Engineer: The target is a polymerase beta domain protein region from an unclassified Parcubacteria group organism, and the binder is a 77-residue minibinder.

Target sequence: MDKANLTKEQKEKIIAAMRSCGAVVGYLFGSYARGTANLRSDIDVAVVFPYEMAVESQENRVEDIRNNLEKIFGADKVDVINAGTIKNPLLLYLATLGEGVVLFADNVSIKNSVAARALRDFEDTEYLRHIQSASLKKLFA

Starting binder: MDELIEKMFILALMYEFPDDEETKKYVIRKAKKALKRYGVDTPEAIEKLEEVMMKHPELSDEEKEFAKKVFEKVLSQ

The predicted pose of the binder on its target:
């Protein structure tokens, strides 16, 4: 059986890496959040930074988090996205409300604001017209 | 294999969303890693994936064709 799960210690290391780089909200998403990960799976995480942090600084901090996590979990095993700046409604929704698991929220107001934007942007998108299968529609229910 | 096909379709939808370079980079990175890990990173393997995709019970012909076009774009990067 190739099933893989993150231990409590591994989740704590992820949270620490996010916090040390200035994130105030952190999410796990993807197959590890769904419980369907295997040994080949990436660890998908999303972060949000304080509103006053300049976007270029946020980009640098995302790279710092990714580099730190790759030292722990291995090269090319981690994808980090910025849920505060992502404009794509499908990715934002999946990372937060769809399959996202909140790892920590040091700023609940920011977490709630991101969730509200994720829902609003997802409901406004026309991409749902391209999803016909019942199994794919369940991912966005 | 069905999960790979569904993942590639979701990535294809994200890729076609205009004006978000961070998402496009994410999609390309994820698609290439997934195809490589499943051994579907050669022309012969892509033909095999397309054969399996045509048999997917819940994808429409339009969804299958859309995913195929994005696979080709991603692999050309």
């Amino acid at each position: 059986m190739d099933k893989a799960n993150l231990t409590k210690e591994q989740k704590e290391k992820i949270i620490a890496a996010m916090r040390s780089c200035g994130a105030v909200v952190g999410y796990l998403f993807g197959s590890y959040a769904r419980g369907t990960a295997n040994l080949r799976s990436d660890i998908d995480v999303a972060v949000v930074f304080p509103y006053e942090m300049a976007v270029e600084s946020q980009e640098n901090r995302v790279e710092d988090i990714r580099n730190n996590l790759e030292k722990i979990f291995g090269a090319d095993k981690v994808d980090v996205i910025n849920a505060g700046t992502i404009k794509n409604p499908l990715l934002l929704y999946l990372a937060t409300l769809g399959e996202g698991v909140v790892l920590f929220a040091d700023n609940v107001s920011i977490k709630n604001s991101v969730a509200a934007r994720a829902l609003r942007d997802f409901e406004d998108t026309e991409y749902l017209r391209h999803i016909q299968s019942a199994s794919l529609k369940k991912l966005f229910a | 294999m069905d999960e790979l096909i569904e993942k590639m379709f979701i990535l294809a939808l994200m890729y076609e969303f205009p004006d978000d370079e961070e998402t496009k980079k994410y999609v390309i990175r994820k698609a290439k890693k997934a195809l490589k890990r499943y051994g579907v990173d050669t022309p012969e393997a892509i033909e095999k994936l397309e054969e399996v995709m045509m048999k997917h019970p819940e994808l429409s012909d339009e969804e299958k064709e859309f995913a195929k076009k994005v696979f080709e774009k991603v692999l050309s990067q």

Where does it sit?

Analyst: The binder's first helix lies against a nonpolar patch around the target's Leu90, Leu91 and Leu136. A loop passes target Lys87 and Asn88, and the second helix reaches the target's acidic Asp42, Asp44 and Asp79. The structures are computed, not measured, and every effect on binding is a judgment drawn from how a prediction model rates the interface.

Engineer: What does E21P/E22Q do at the start of the second helix?

Analyst: It comes out ahead in the prediction and becomes the current lead. Position 21 has no steady contact either way. Gln22 keeps the hydrogen bond to target Thr85 and the packing on Ile86, but loses the bond to Asn82's backbone. In the binder's loop, Pro18 takes over from Phe17 in packing on target Asn88 and Pro89. Proline often suits a helix's first turn, though neither change is tested alone.

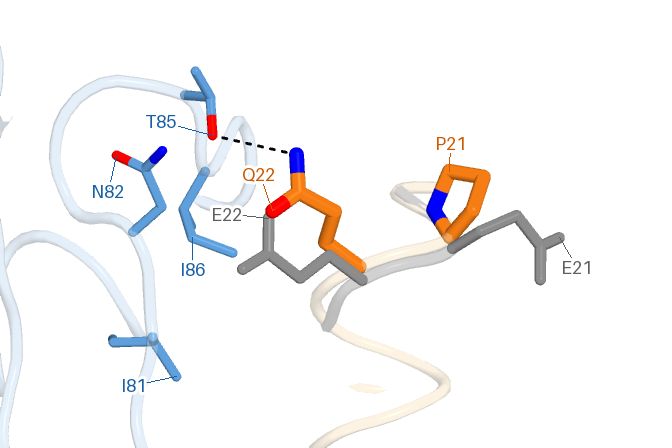
E21P/E22Q near target Asn82, Thr85 and Ile86, with old side chains gray, new ones orange and target residues blue. Here and below, any dashes link polar atoms that lie close in one sampled model; the text goes by what most predictions agree on, which may be fewer bonds.

Engineer: And E6R/D20Y on that lead?

Analyst: The variant falls far behind, with no reliable pose predicted. Glu6, in the first helix, has no steady contact in the lead, but the loop's Asp20 hydrogen-bonds to the backbone of target Lys87 and Asn88. A bulky tyrosine probably cannot reproduce that fit.

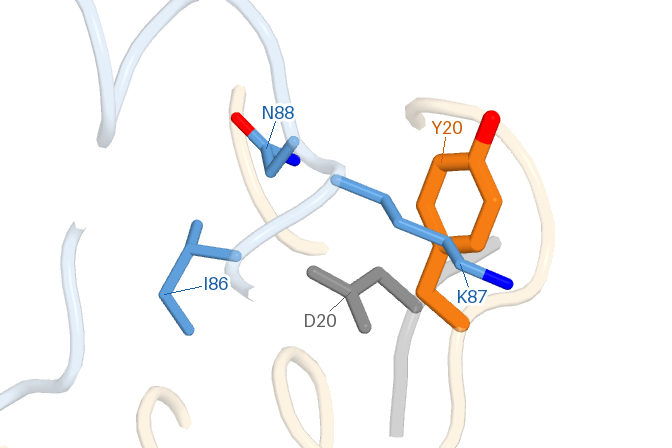
D20Y beside target Ile86, Lys87 and Asn88.

Engineer: How about F9D/K30Q?

Analyst: It comes out behind, and its placement is uncertain. Phe9 in the first helix rests on target Leu136, while Lys30 in the second forms salt bridges with Asp42, Asp44 and Asp79. Putting a charge against leucine could hurt, as could removing one from among the acids.

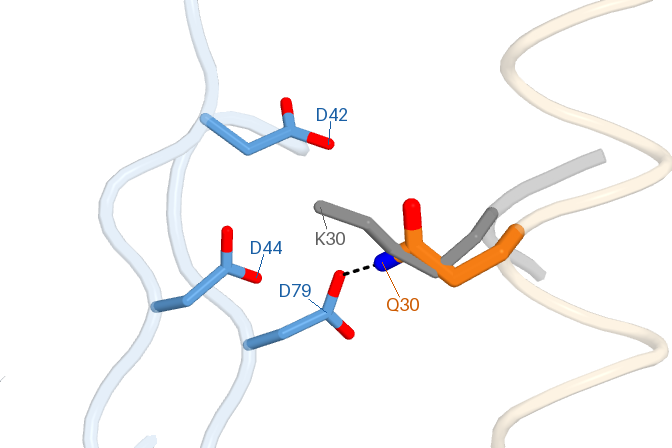
K30Q facing target Asp42, Asp44 and Asp79.

Engineer: What about I10K/L13M/E62Q?

Analyst: The prediction puts it ahead, so all three changes carry forward. In the first helix, Leu13 only grazes target Leu90, whereas the flexible Met13 packs on Gln132. Lys10 gives up isoleucine's packing on Leu139 and just brushes Leu136. Gln62, in the fourth helix, gains a faint touch on Ile131. The binder's Met14 also loses Leu90, so the contacts don't clearly explain the gain.

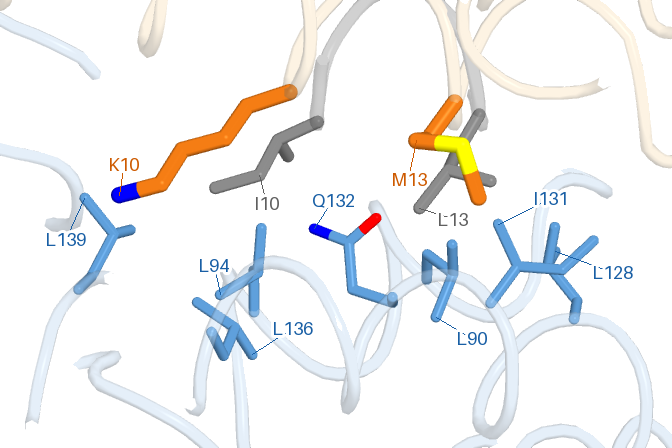
L13M and I10K near target Leu90, Gln132, Leu136 and Leu139.

Engineer: How does D20Q/E63D fare?

Analyst: It lands far behind, without a dependable pose. Glu63, in the fourth helix, only skims target Ile131, so losing Asp20 is the likelier cause. Glutamine can hydrogen-bond, but it is longer and neutral, and may suit the backbone of target Lys87 and Asn88 less well.

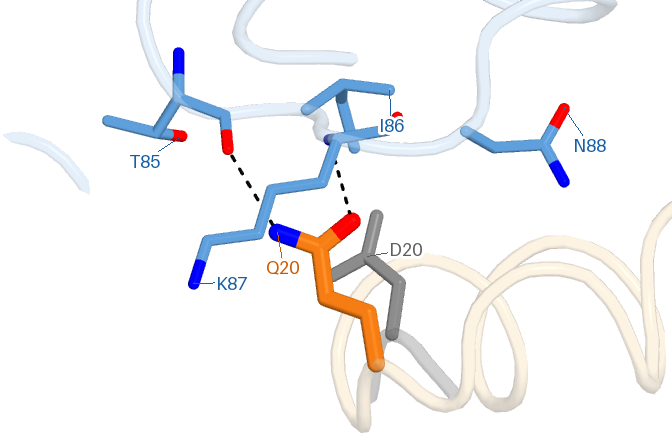
D20Q beside target Lys87 and Asn88.

Engineer: What happens with M13R/T23D/K30R?

Analyst: This comes out far behind, and the model cannot settle on a placement. Arg13 replaces the methionine on target Gln132, and Asp23 puts a charge where the second helix's threonine packs on Asn88 and Leu91. Arg30 keeps the positive charge facing the acids but alters its shape. Any of these could be responsible.

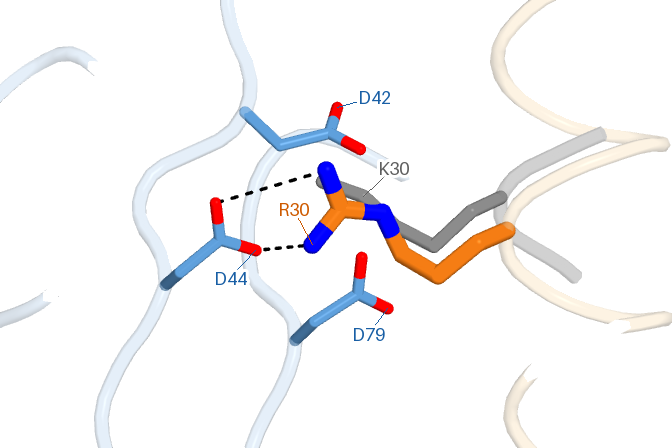
K30R facing target Asp42, Asp44 and Asp79.

Engineer: And E6K/F17W?

Analyst: It comes out about level, so the lead stays. Lys6 gains packing on target Phe140. In the loop, Trp17 keeps phenylalanine's backbone hydrogen bond to Asn88 and its packing on Leu128, adding Pro89 and Thr125. A larger ring seems to fit, but the added contacts bring no predicted advantage.

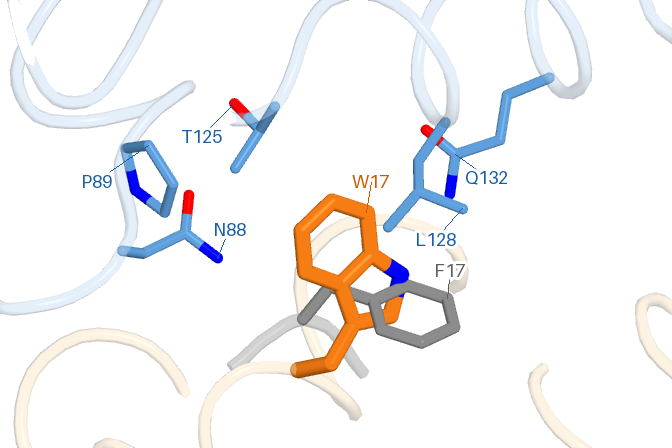
F17W among target Asn88, Pro89, Thr125 and Leu128.

Engineer: What does R29Y/L59A give?

Analyst: It trails far behind in the prediction, with no trustworthy pose. Arg29, on the second helix, forms salt bridges with target Glu70, Asp76 and Asp79, which tyrosine cannot do. That may be the cost, although the loop's Leu59, with no steady target contact, could support the binder's own fold.

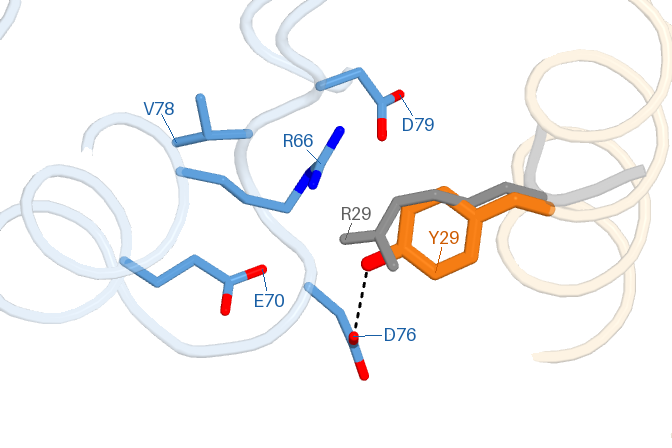
R29Y near target Glu70, Asp76 and Asp79.

Engineer: How about M13F/K33R?

Analyst: The pair comes out behind. Phe13 keeps the contact with target Gln132 and adds Leu136. On the second helix, Lys33 bonds to Asp76's backbone and pairs with Asp79; Arg33 keeps both and adds salt bridges to Asp42 and Asp76 and a bond to Val78's backbone. These gains don't account for the setback.

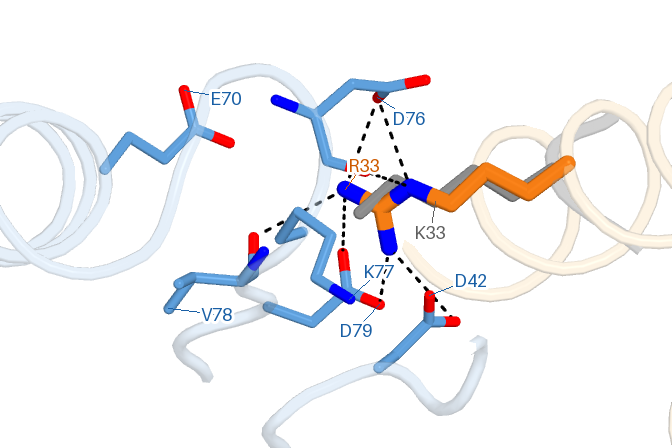
K33R among target Asp42, Asp76, Val78 and Asp79.

Engineer: And F17Y/D20G, both in the loop?

Analyst: That variant drops far behind, and its pose is unresolved. Tyr17 adds a hydroxyl to the ring that lies on target Leu128. Gly20 removes the side chain facing Lys87 and Asn88 and may loosen the loop. Given the other Asp20 replacements, glycine is the stronger suspect.

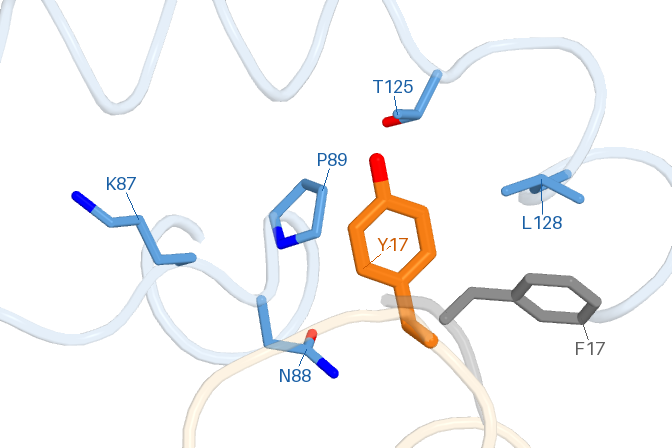
F17Y near target Asn88, Pro89 and Leu128.

Engineer: What about T23W/R37N/E58W?

Analyst: The prediction leaves it far behind, with no convincing placement. Tryptophan may crowd the spot where Thr23 meets target Asn88 and Leu91. Asn37, on the second helix, is short and neutral, unlikely to replace arginine's salt bridge to Asp42 or its bonds to the backbone of Arg40 and Asp76. The loop's Glu58 has no steady contact to lose.

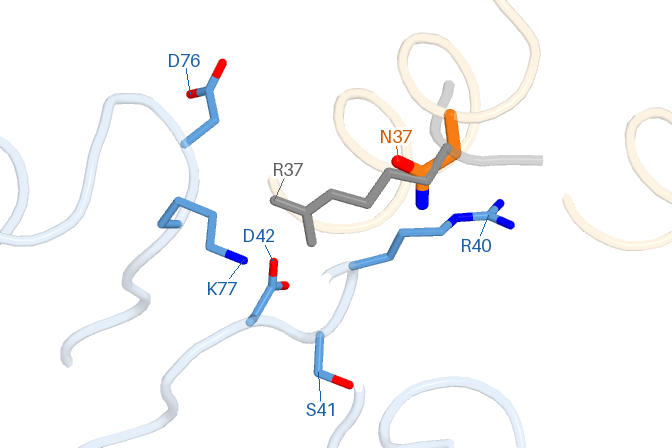
R37N near target Arg40, Asp42 and Asp76.

Engineer: How does F17H/K33E do?

Analyst: It comes out behind. His17 keeps the backbone bond to target Asn88 but loses the packing on Leu128. Glu33 gives up Asp76 and Asp79 and, although it bonds to Asp42's backbone, sits near that residue's like charge. The binder's Tyr26 also loses its hydrogen bond to target Asp44. Repulsion and reduced packing are both plausible causes.

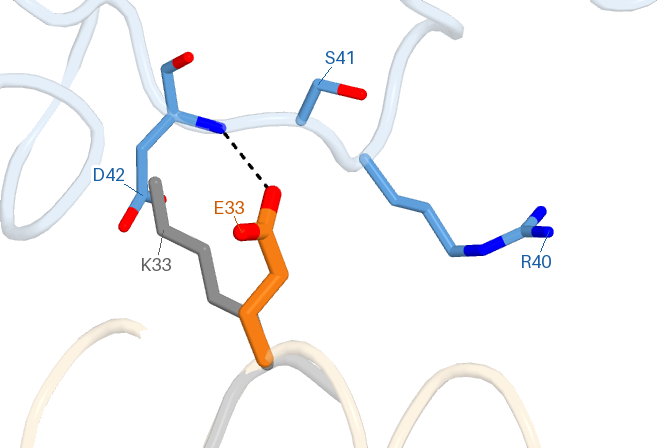
K33E near target Arg40, Ser41 and Asp42, with the old binder laid onto the new pose.

Engineer: And D20G/K33H/Q62N?

Analyst: It ends up far behind, with no pose to rely on. Asp20's carboxylate is gone again, and a mostly neutral histidine is a poor substitute for Lys33 opposite target Asp79. Gln62 has only its light touch on Ile131 to lose, so the first two changes probably matter more.

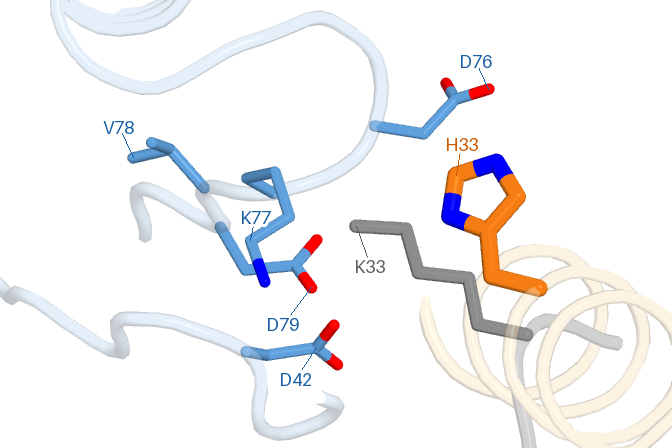
K33H near target Asp42, Asp76 and Asp79.

Engineer: What comes of P18R/R29W/E63V?

Analyst: The variant is behind in the prediction, and its pose is doubtful. It removes the loop proline that lies against target Lys87, Asn88 and Pro89, along with Arg29's charge opposite the acids. Either loss could matter more than Glu63's marginal contact with Ile131.

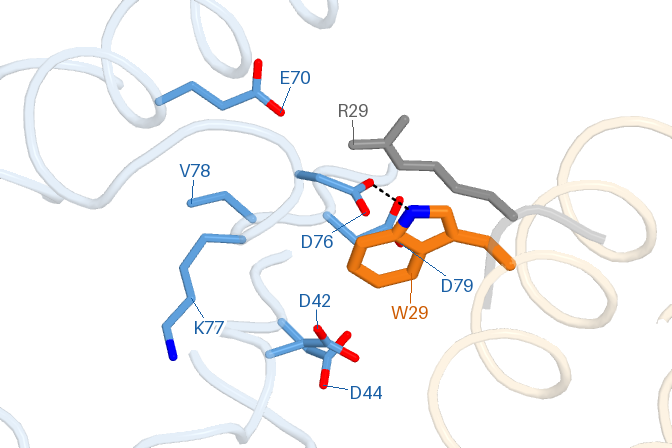
R29W near target Glu70, Asp76 and Asp79.

Engineer: How about K33R/L59F?

Analyst: This comes out ahead and becomes the current lead. Arg33 again extends lysine's contacts with salt bridges to target Asp42 and Asp76. Phe59 packs on Ser135 and Leu136, where leucine has no steady contact. The binder's Phe9 and Lys10 also gain packing on Leu136 and Leu139, respectively. Since K33R falls behind alongside M13F, the accompanying change seems to decide the result.

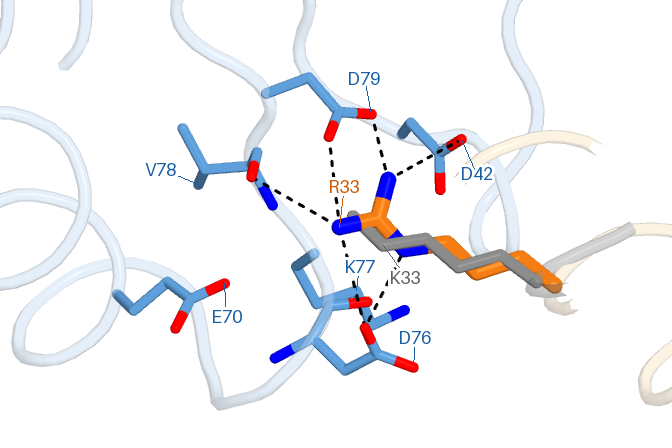
K33R among target Asp42, Asp76, Val78 and Asp79.

Engineer: And E16L/K24E?

Analyst: The prediction places it ahead, and both changes join the lead. Glu16, in the first helix, has no steady contact, whereas Leu16 packs on target Leu128. The binder's Phe17 also gains Leu90, though Phe9 and Pro18 lose some packing. Position 24, in the second helix, has no steady contact either way. The new leucine pairing is a plausible reason, but it isn't isolated.

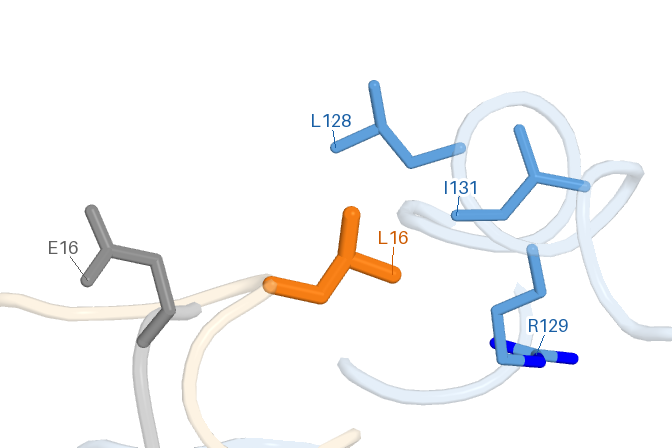
E16L near target Leu128, Arg129 and Ile131, with the old binder laid onto the new pose.

Engineer: What does M14I/L49I/F66N do?

Analyst: It comes out behind. In the first helix, Ile14 keeps the backbone bond to target Asn88 but trades methionine's packing on Leu90 and Leu91 for Leu94 and Phe140. The branched side chain may fit less well. Positions 49 and 66, in the third and fourth helices, make no steady target contact, but replacing Phe66 with asparagine could weaken the binder's fold.

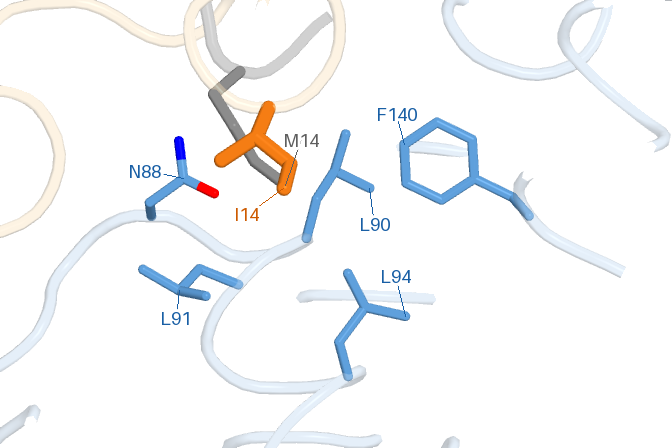
M14I among target Leu90, Leu91, Leu94 and Phe140.

Engineer: Which design is best overall?

Analyst: The one carrying E21P/E22Q, I10K/L13M/E62Q, K33R/L59F and E16L/K24E. It comes out far ahead of the start in the prediction, with a confidently modelled interface.

Final binder: MDELIEKMFKLAMMYLFPDDPQTEKYVIRKAKRALKRYGVDTPEAIEKLEEVMMKHPEFSDQEKEFAKKVFEKVLSQ

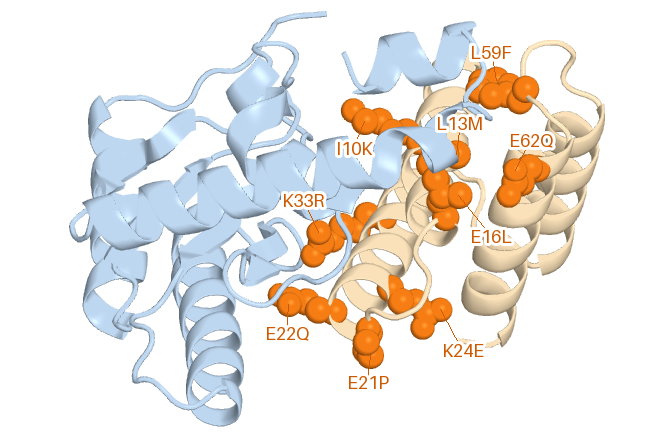
The whole final complex, with the target pale blue, the binder pale orange and side chains that differ from the start as orange spheres.

Engineer: So what does this target want from a binder?

Analyst: The predictions favor positive side chains at binder positions 29, 30 and 33, facing the target's acidic cluster of Asp42, Asp44, Asp76 and Asp79. Nearby, binder Tyr26 packs on target Phe29, Ile81 and Leu91 and hydrogen-bonds to Asp44. They also favor Asp20 against the backbone of target Lys87 and Asn88, with a small Thr23 beside it.

Elsewhere they favor nonpolar packing: binder Met13 on target Gln132, Leu136 and Phe140, Met14 on Leu90 and Leu91, Leu16 and an aromatic residue at 17 on Leu128, and Phe59 by Ser135.

Avoid replacing Asp20, since every variant that does so falls far behind. Also avoid neutral or acidic residues opposite the acidic cluster, and charge or bulk at position 23. These changes all come in combinations, so the advice for any single position is an inference.